# Designing a minibinder against YpbS

The target is YpbS, from Bacillaceae: MSVHQAISEHSKNQHQIVSQFVGLEQERERAIAEALHLCQNEQFFSVEDINKITKEMNALAQKGIVPARQYVTVEMVKDYANKVNSKK

The starting minibinder: MDKEAKRAIIKDFYYLRELIKAIKGSIFDPVSDEAISNAENILNTIRVNLKVIEEELKTVPESEREDYEEEIAYMKKNIAEVDEEIKAL

Predicted complex (target, then binder):
């Protein structure tokens, strides 16, 4: 295997893992924003969609290139929504 | 510089910057030592790959070296900028 081939193959693996992480992070951010919006409007919300994505991200993080993510609880969403409301 | 190697390194920079943005932007996940280490490891990969390219410069005809050296200098500038971005985390 040539040096250029080794560079290309290593970079490709990193690109795939980071690309998947970024896509999942964006999906998780959307799910968090939705849960926060519902919470702020005193509507029913769930953390299930958020944590389904979190689980996928943590499986990906086992490869050691991207960080793990914290599971989100209903209390975490409520605490953050209250924090945002008290600041205006 | 070899077209495939250059393209691979440019993509490494792109994805490293995307990773840093994701690390900074998380509402519920503060920046961790693990996340910083992950970013640093990708940057180290870029450093190693650039060193390989620098060694190959020794086989390039002298008349062509200036263009290669300019590309290497540009990549070293990007390494320094991203290194500072990681240190700011």
């Amino acid at each position: 295997m040539s040096v250029h081939q080794a560079i290309s193959e290593h970079s490709k693996n990193q690109h795939q893992i980071v690309s998947q992480f970024v896509g999942l992070e964006q999906e998780r951010e959307r799910a968090i924003a939705e849960a926060l919006h519902l919470c702020q409007n005193e509507q029913f919300f769930s953390v299930e969609d958020i944590n389904k994505i979190t689980k996928e991200m943590n499986a990906l993080a086992q490869k050691g290139i991207v960080p793990a993510r914290q599971y989100v609880t209903v209390e975490m969403v409520k605490d953050y929504a209250n924090k945002v409301n008290s600041k205006k | 510089m070899d077209k495939e190697a250059k393209r691979a390194i440019i993509k490494d920079f792109y994805y490293l910057r995307e990773l840093i943005k994701a690390i900074k932007g998380s509402i519920f996940d503060p920046v961790s030592d693990e996340a910083i280490s992950n970013a640093e490891n990708i940057l180290n990969t870029i450093r190693v790959n650039l060193k390989v390219i620098e060694e190959e410069l020794k086989t390039v005809p002298e008349s062509e070296r200036e263009d290669y050296e300019e590309e290497i200098a540009y990549m070293k500038k990007n390494i320094a900028e991203v290194d500072e971005e990681i240190k700011a985390l």

Every structure and binding outcome here is a computed prediction, not a measurement.

## 1. K11R/A22L

Q: Is the K11R/A22L mutant predicted to bind more strongly than the starting design?

A: No, far more weakly. In the binder's first helix, K11 rests against target H15, while A22 touches target F21 and hydrogen-bonds through its backbone to target R69. The mutant cannot be placed reliably on the target. Leucine may crowd a space that suits alanine, but either mutation could be responsible. The starting design remains the running best.

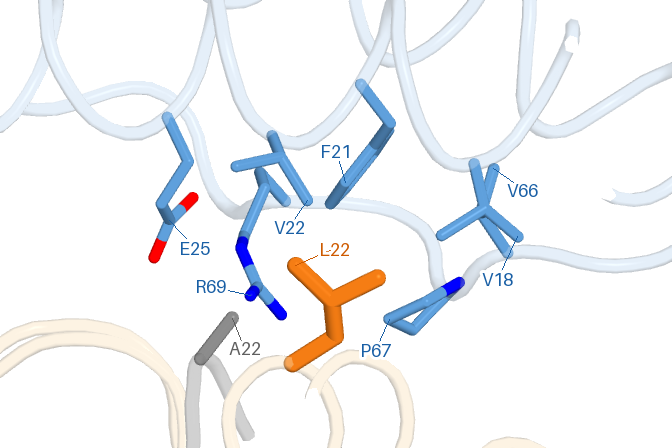
Binder A22L near target F21, E25 and R69, with the old side chain gray, the new one orange and target residues blue. Each close-up shows one of several predicted models, with close polar atoms joined by dashes; the text counts only contacts that most of the models share.

## 2. I27V/N49A

Q: What does I27V/N49A do to predicted affinity for the target?

A: It lowers it, and both mutations are dropped. In the binder's loop, valine keeps the contact I27 makes with target Y80. In the second helix, alanine loses the contact N49 makes with target I7, probably because it is too short. Farther away, binder D12 loses its backbone hydrogen bond to target H15.

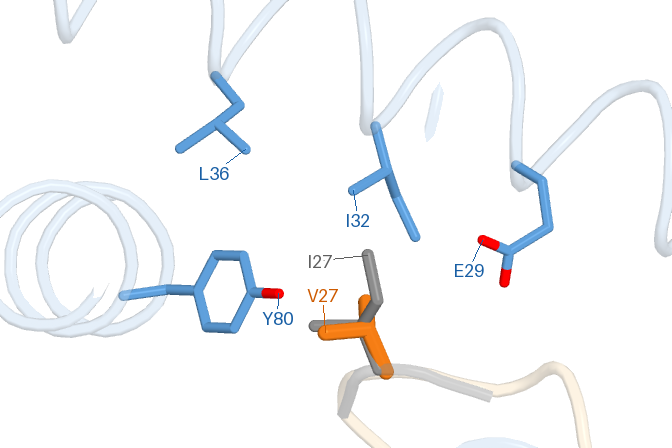
Binder I27V beside target E29, I32, L36 and Y80.

## 3. N49F

Q: Good or bad for predicted binding: N49F?

A: Very bad, so the starting design stands. An aromatic ring replaces the small polar side chain lying against target I7, and no dependable binding arrangement emerges. With no new contacts to inspect, the cause is unclear.

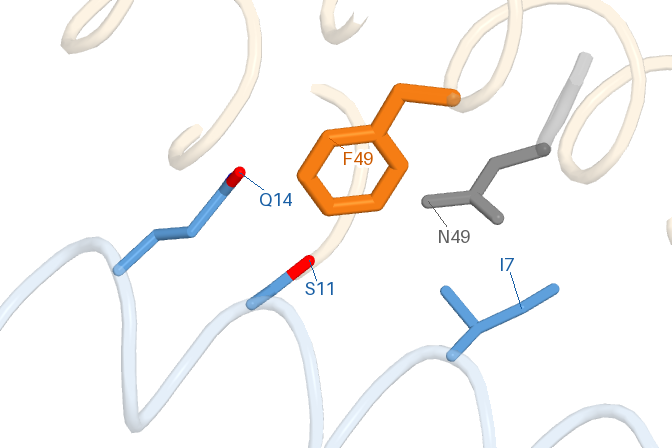
Binder N49F laid onto the earlier design's pose, near target I7, S11 and Q14.

## 4. T45I

Q: Is the T45I mutant a stronger predicted binder than the running best?

A: No, weaker, and it is set aside. Binder T45, in the second helix, only grazes target H10 and Q14, whereas isoleucine settles against H10. That closer contact does not explain the decline.

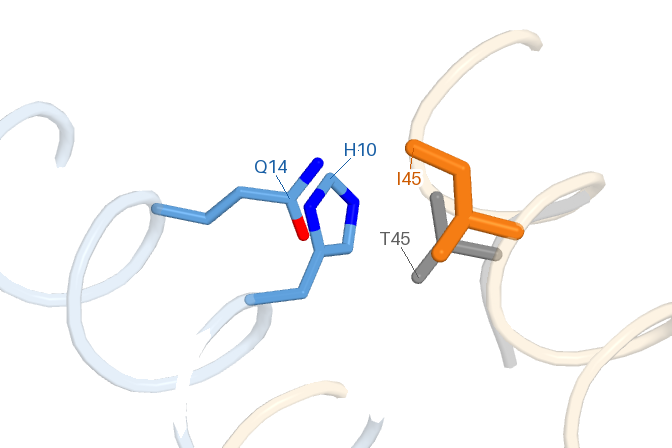
Binder T45I beside target H10 and Q14.

## 5. E18I/D29P

Q: What does E18I/D29P do to modelled affinity?

A: It lowers it sharply, and neither mutation is kept. Binder D29 ties the loop down with a salt bridge to target R28 and a hydrogen bond to the backbone of target Q70. Proline, which has no charge or polar side chain, makes neither. In the first helix, the new I18 reaches target V18 and V22, but the whole binder shifts. Losing the aspartate is the likelier cause, though it is not tested alone.

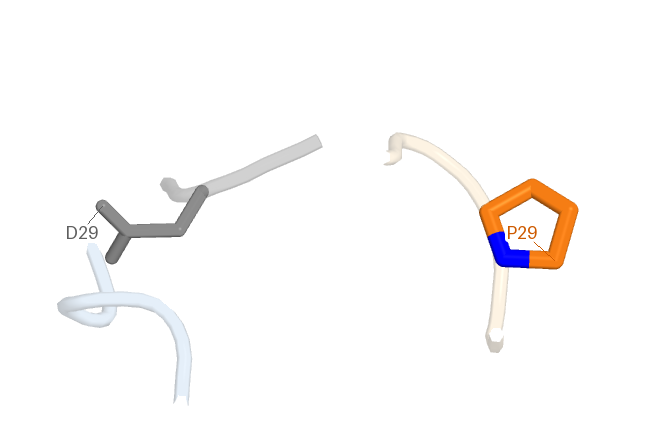
Binder D29P, with the old binder laid onto the new pose and no target residue close enough to draw.

## 6. D29P/A35L

Q: Is D29P/A35L good or bad for computed binding?

A: Bad by a wide margin, so both are discarded. Proline again removes the binder's links to target R28 and Q70, and neighbouring binder F28 loses its backbone hydrogen bond to Q70. In the second helix, A35 sits against target P67, but leucine finds no stable contact. Both mutations may contribute.

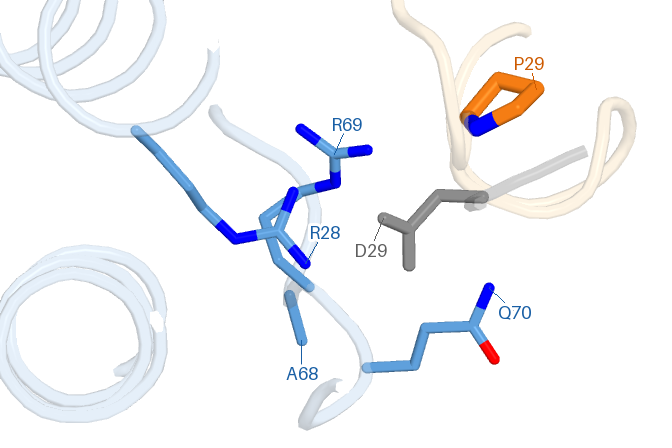
Binder D29P near target R28, R69 and Q70.

## 7. I27V

Q: Is I27V alone expected to give a stronger binder than the running best?

A: Yes, stronger, and it becomes the running best. Binder V27 retains target Y80, adds contacts with target E29 and I32, and hydrogen-bonds to E29 through its backbone. The shorter side chain may let the loop sit closer, although these additions are absent in mutant 2. The comparison points to N49A as the harmful half of that pair.

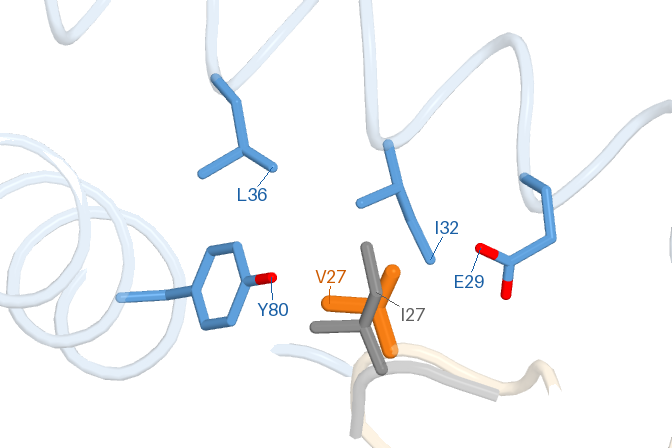
Binder I27V among target E29, I32, L36 and Y80.

## 8. V27F/A35Y

Q: How does V27F/A35Y change predicted affinity?

A: It lowers it greatly, and the running best stays. Binder F27 holds none of valine's contacts with target E29, I32 and Y80. Binder Y35 meets target A68 in place of P67. One or both rings may be too bulky for the close approach that the smaller residues allow.

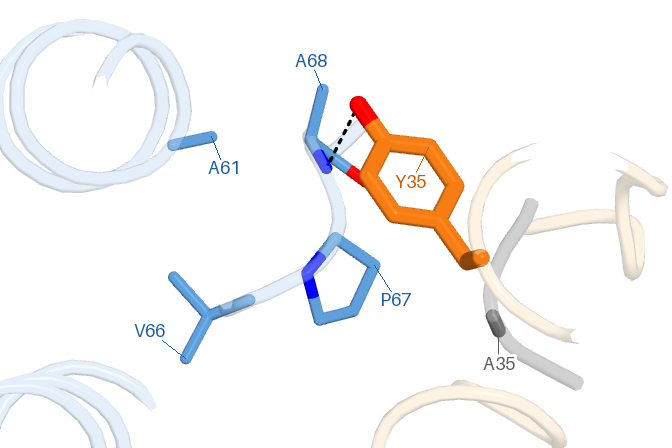
Binder A35Y near target V66, P67 and A68.

## 9. G25N/D29L

Q: Good or bad for modelled binding: G25N/D29L?

A: Very bad, so neither is carried forward. Binder G25, at the end of the first helix, only brushes target E29, while binder D29 pairs with target R28. The mutant has no trustworthy bound structure. Leucine cannot form that salt bridge, which fits the D29P results, but replacing a flexible glycine could also matter.

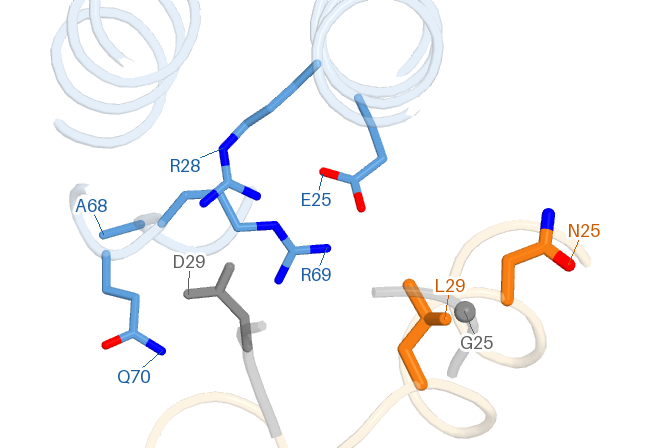
Binder G25N/D29L laid onto the earlier design's pose, near target E25, R28, R69 and Q70.

## 10. A5L/F28L

Q: Is the A5L/F28L mutant predicted to bind more strongly than the running best?

A: Yes, and both mutations join I27V. In the first helix, A5 scarcely reaches target H4, whereas leucine lies against both H4 and I7, plausibly burying more nonpolar surface. In the loop, L28 gives up phenylalanine's contacts with target M76 and V77 but keeps I32, V72 and Y80, along with the backbone hydrogen bond to Q70. The gain cannot be assigned to either mutation alone.

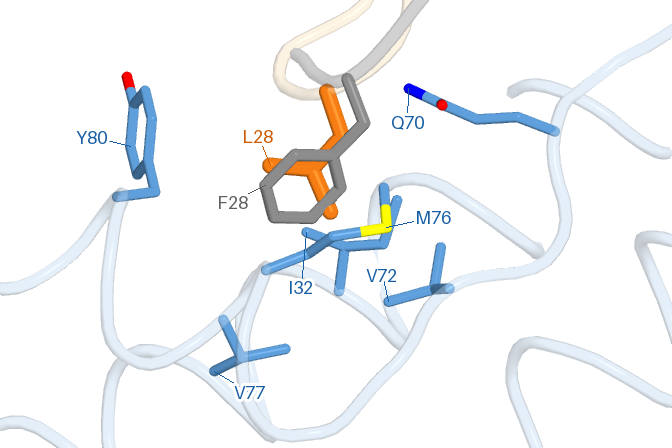
Binder F28L among target I32, V72, M76, V77 and Y80.

## 11. V27R/N49F

Q: What does V27R/N49F do to computed affinity?

A: It raises it, and the pair is carried forward. Binder R27 preserves valine's contacts and adds a salt bridge to target E29. Arginine seems suited here, offering a flexible hydrocarbon stem to target I32 and Y80 and a positive tip to the glutamate. Binder F49 keeps target I7 and adds H10. N49F fares very poorly alone in mutant 3, so its effect may depend on the surrounding sequence, and its share of this gain is unknown.

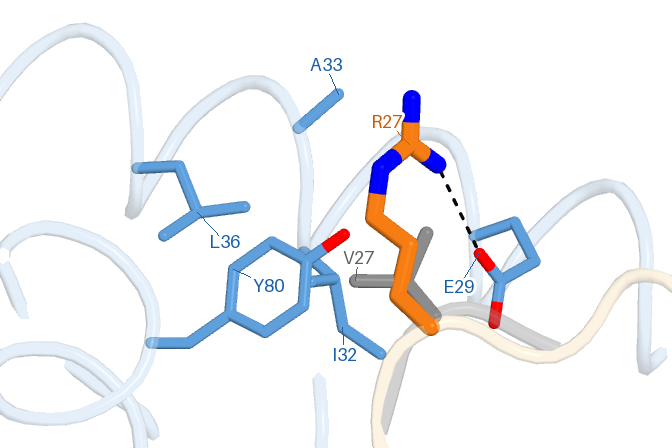
Binder V27R beside target E29, I32 and Y80.

## 12. E4W

Q: Is E4W good or bad for predicted binding?

A: Bad, and glutamate stays. Binder E4, early in the first helix, only skims target S8, and tryptophan finds no lasting partner. A large hydrophobic ring probably gains nothing at this edge. Contacts do appear elsewhere, including binder V52 with target V3 and I7, so the decline has no clear explanation.

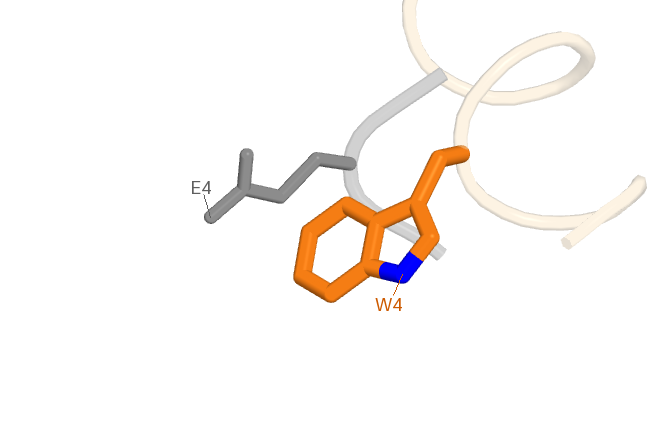
Binder E4W, with no target residue near enough to draw.

## 13. F49Y

Q: Is the F49Y mutant a stronger predicted binder than the running best?

A: No, about equivalent, so F49 is retained. Tyrosine still rests on target I7 and now hydrogen-bonds to target H10. Meanwhile binder T45 loses its contact with H10, and binder A8 its backbone hydrogen bond to target H15. The gain and losses may roughly cancel.

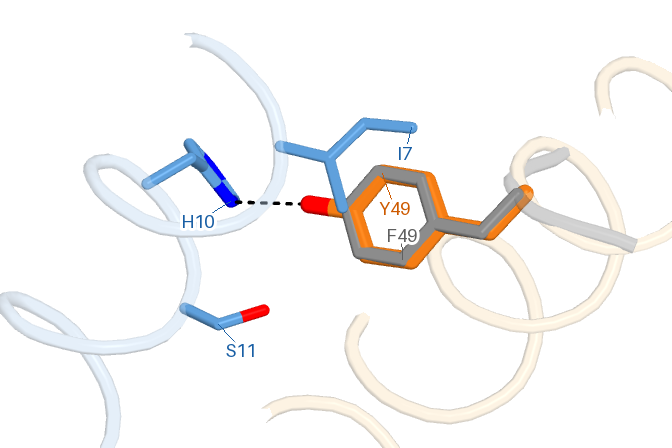
Binder F49Y beside target I7, H10 and S11.

## 14. L28N/V52F

Q: What happens to expected affinity with L28N/V52F?

A: It falls steeply, and both mutations are dropped. Binder N28 loses leucine's contacts with target I32, V72 and Y80, keeping only a faint touch on Q70. In the second helix, F52 meets target V3 and H4, and the binder shifts position. A polar amide is probably a poor match for the hydrophobic patch, though the added ring could also displace the binder.

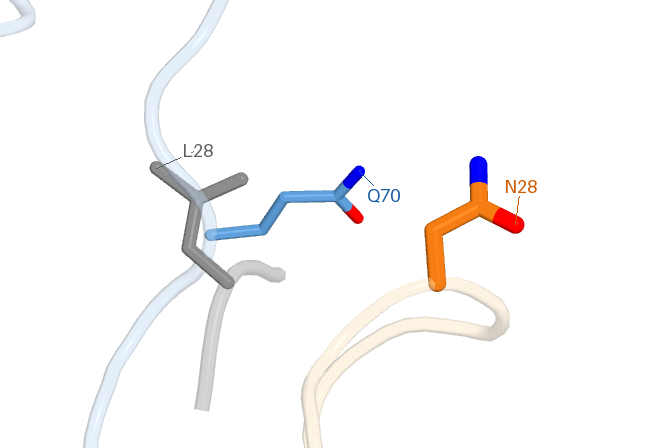
Binder L28N near target Q70, with the old binder laid onto the new pose.

## 15. L19I

Q: Good or bad for computed binding: L19I?

A: Bad, so leucine stays. In the first helix, L19 leans on target F21, whereas isoleucine contacts target V18. Binder R27 also loses its packing and backbone hydrogen bond with target E29. The two side chains are isomers, which suggests that branching nearer the backbone alters the fit enough to disturb the loop.

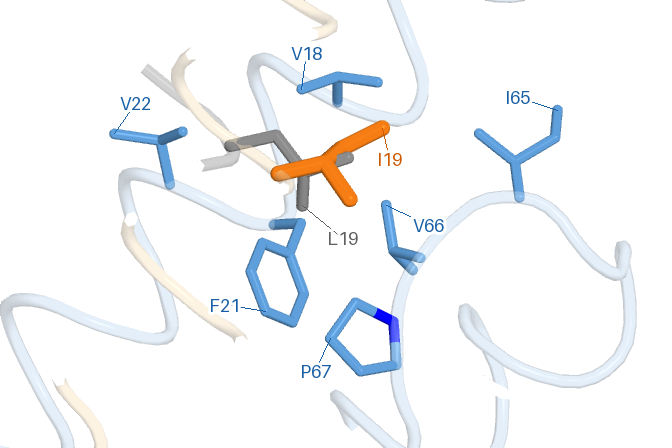
Binder L19I near target V18, F21, V22 and V66.

## 16. A35L

Q: Is the A35L mutant expected to bind more strongly than the running best?

A: No, more weakly, and alanine is kept. Leucine still touches target P67, but binder D2 loses its packing against target H4, as does binder R27 against target E29. Together with mutants 6 and 8, this suggests little spare room beside P67.

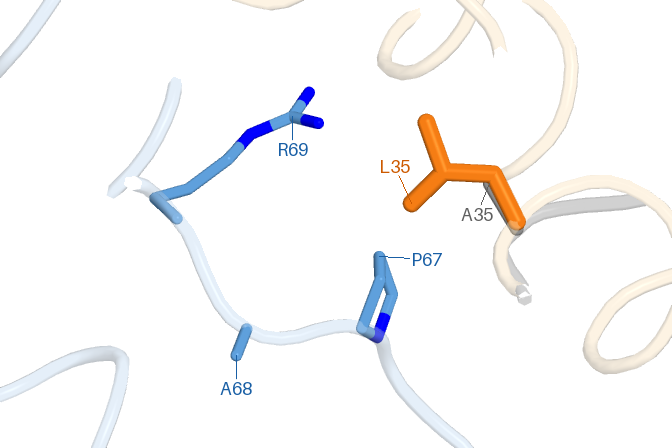
Binder A35L beside target P67, A68 and R69.

## 17. T45Y

Q: What does T45Y do to predicted affinity?

A: It leaves it about unchanged, and threonine remains. In the running best, binder T45 already lies against target H10. Tyrosine does the same, its larger ring finding no additional partner.

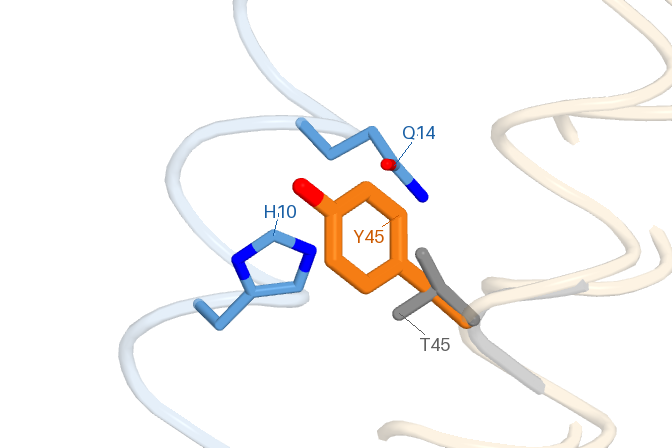
Binder T45Y beside target H10 and Q14.

## What the predictions favor

The best design overall carries A5L/I27R/F28L/N49F and is predicted to bind far better than the start.

Its sequence: MDKELKRAIIKDFYYLRELIKAIKGSRLDPVSDEAISNAENILNTIRVFLKVIEEELKTVPESEREDYEEEIAYMKKNIAEVDEEIKAL

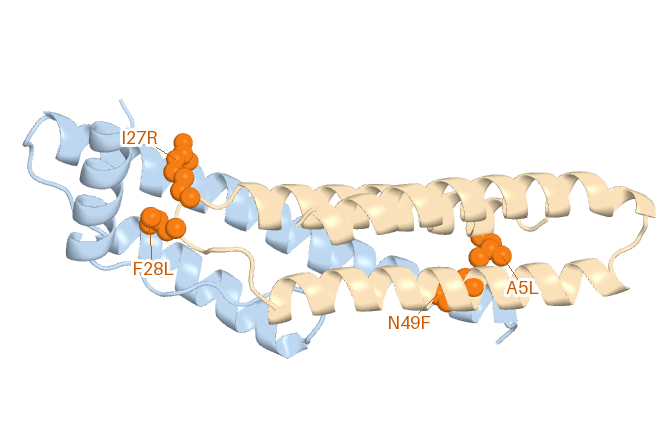
The whole final complex, with the target pale blue, the binder pale orange and side chains that differ from the start as orange spheres.

The predictions favor a binder loop that combines charge with hydrophobic packing. Position 27 does well with valine, or with arginine to pair with target E29. Position 28 suits leucine or phenylalanine against target I32, V72 and Y80. Position 29 appears to need aspartate for target R28 and the Q70 backbone, although its replacements are only tested alongside other mutations.

In the binder's first helix, the favored design sets L5 against target H4 and I7, and L19 and a small A22 against target F21. Binder D12 hydrogen-bonds to target S11 and H15, and binder Y15 covers target H15, V18 and S19, though neither is varied. In the second helix, alanine suits position 35 beside target P67. With the other retained mutations present, position 49 accepts phenylalanine or tyrosine against target I7 and H10.

The changes to avoid, by these predictions, are bulk at binder position 35, isoleucine at 19 or 45, tryptophan at 4 and alanine at 49. Paired mutations also cast doubt on phenylalanine at 27, asparagine at 28 and the loss of D29.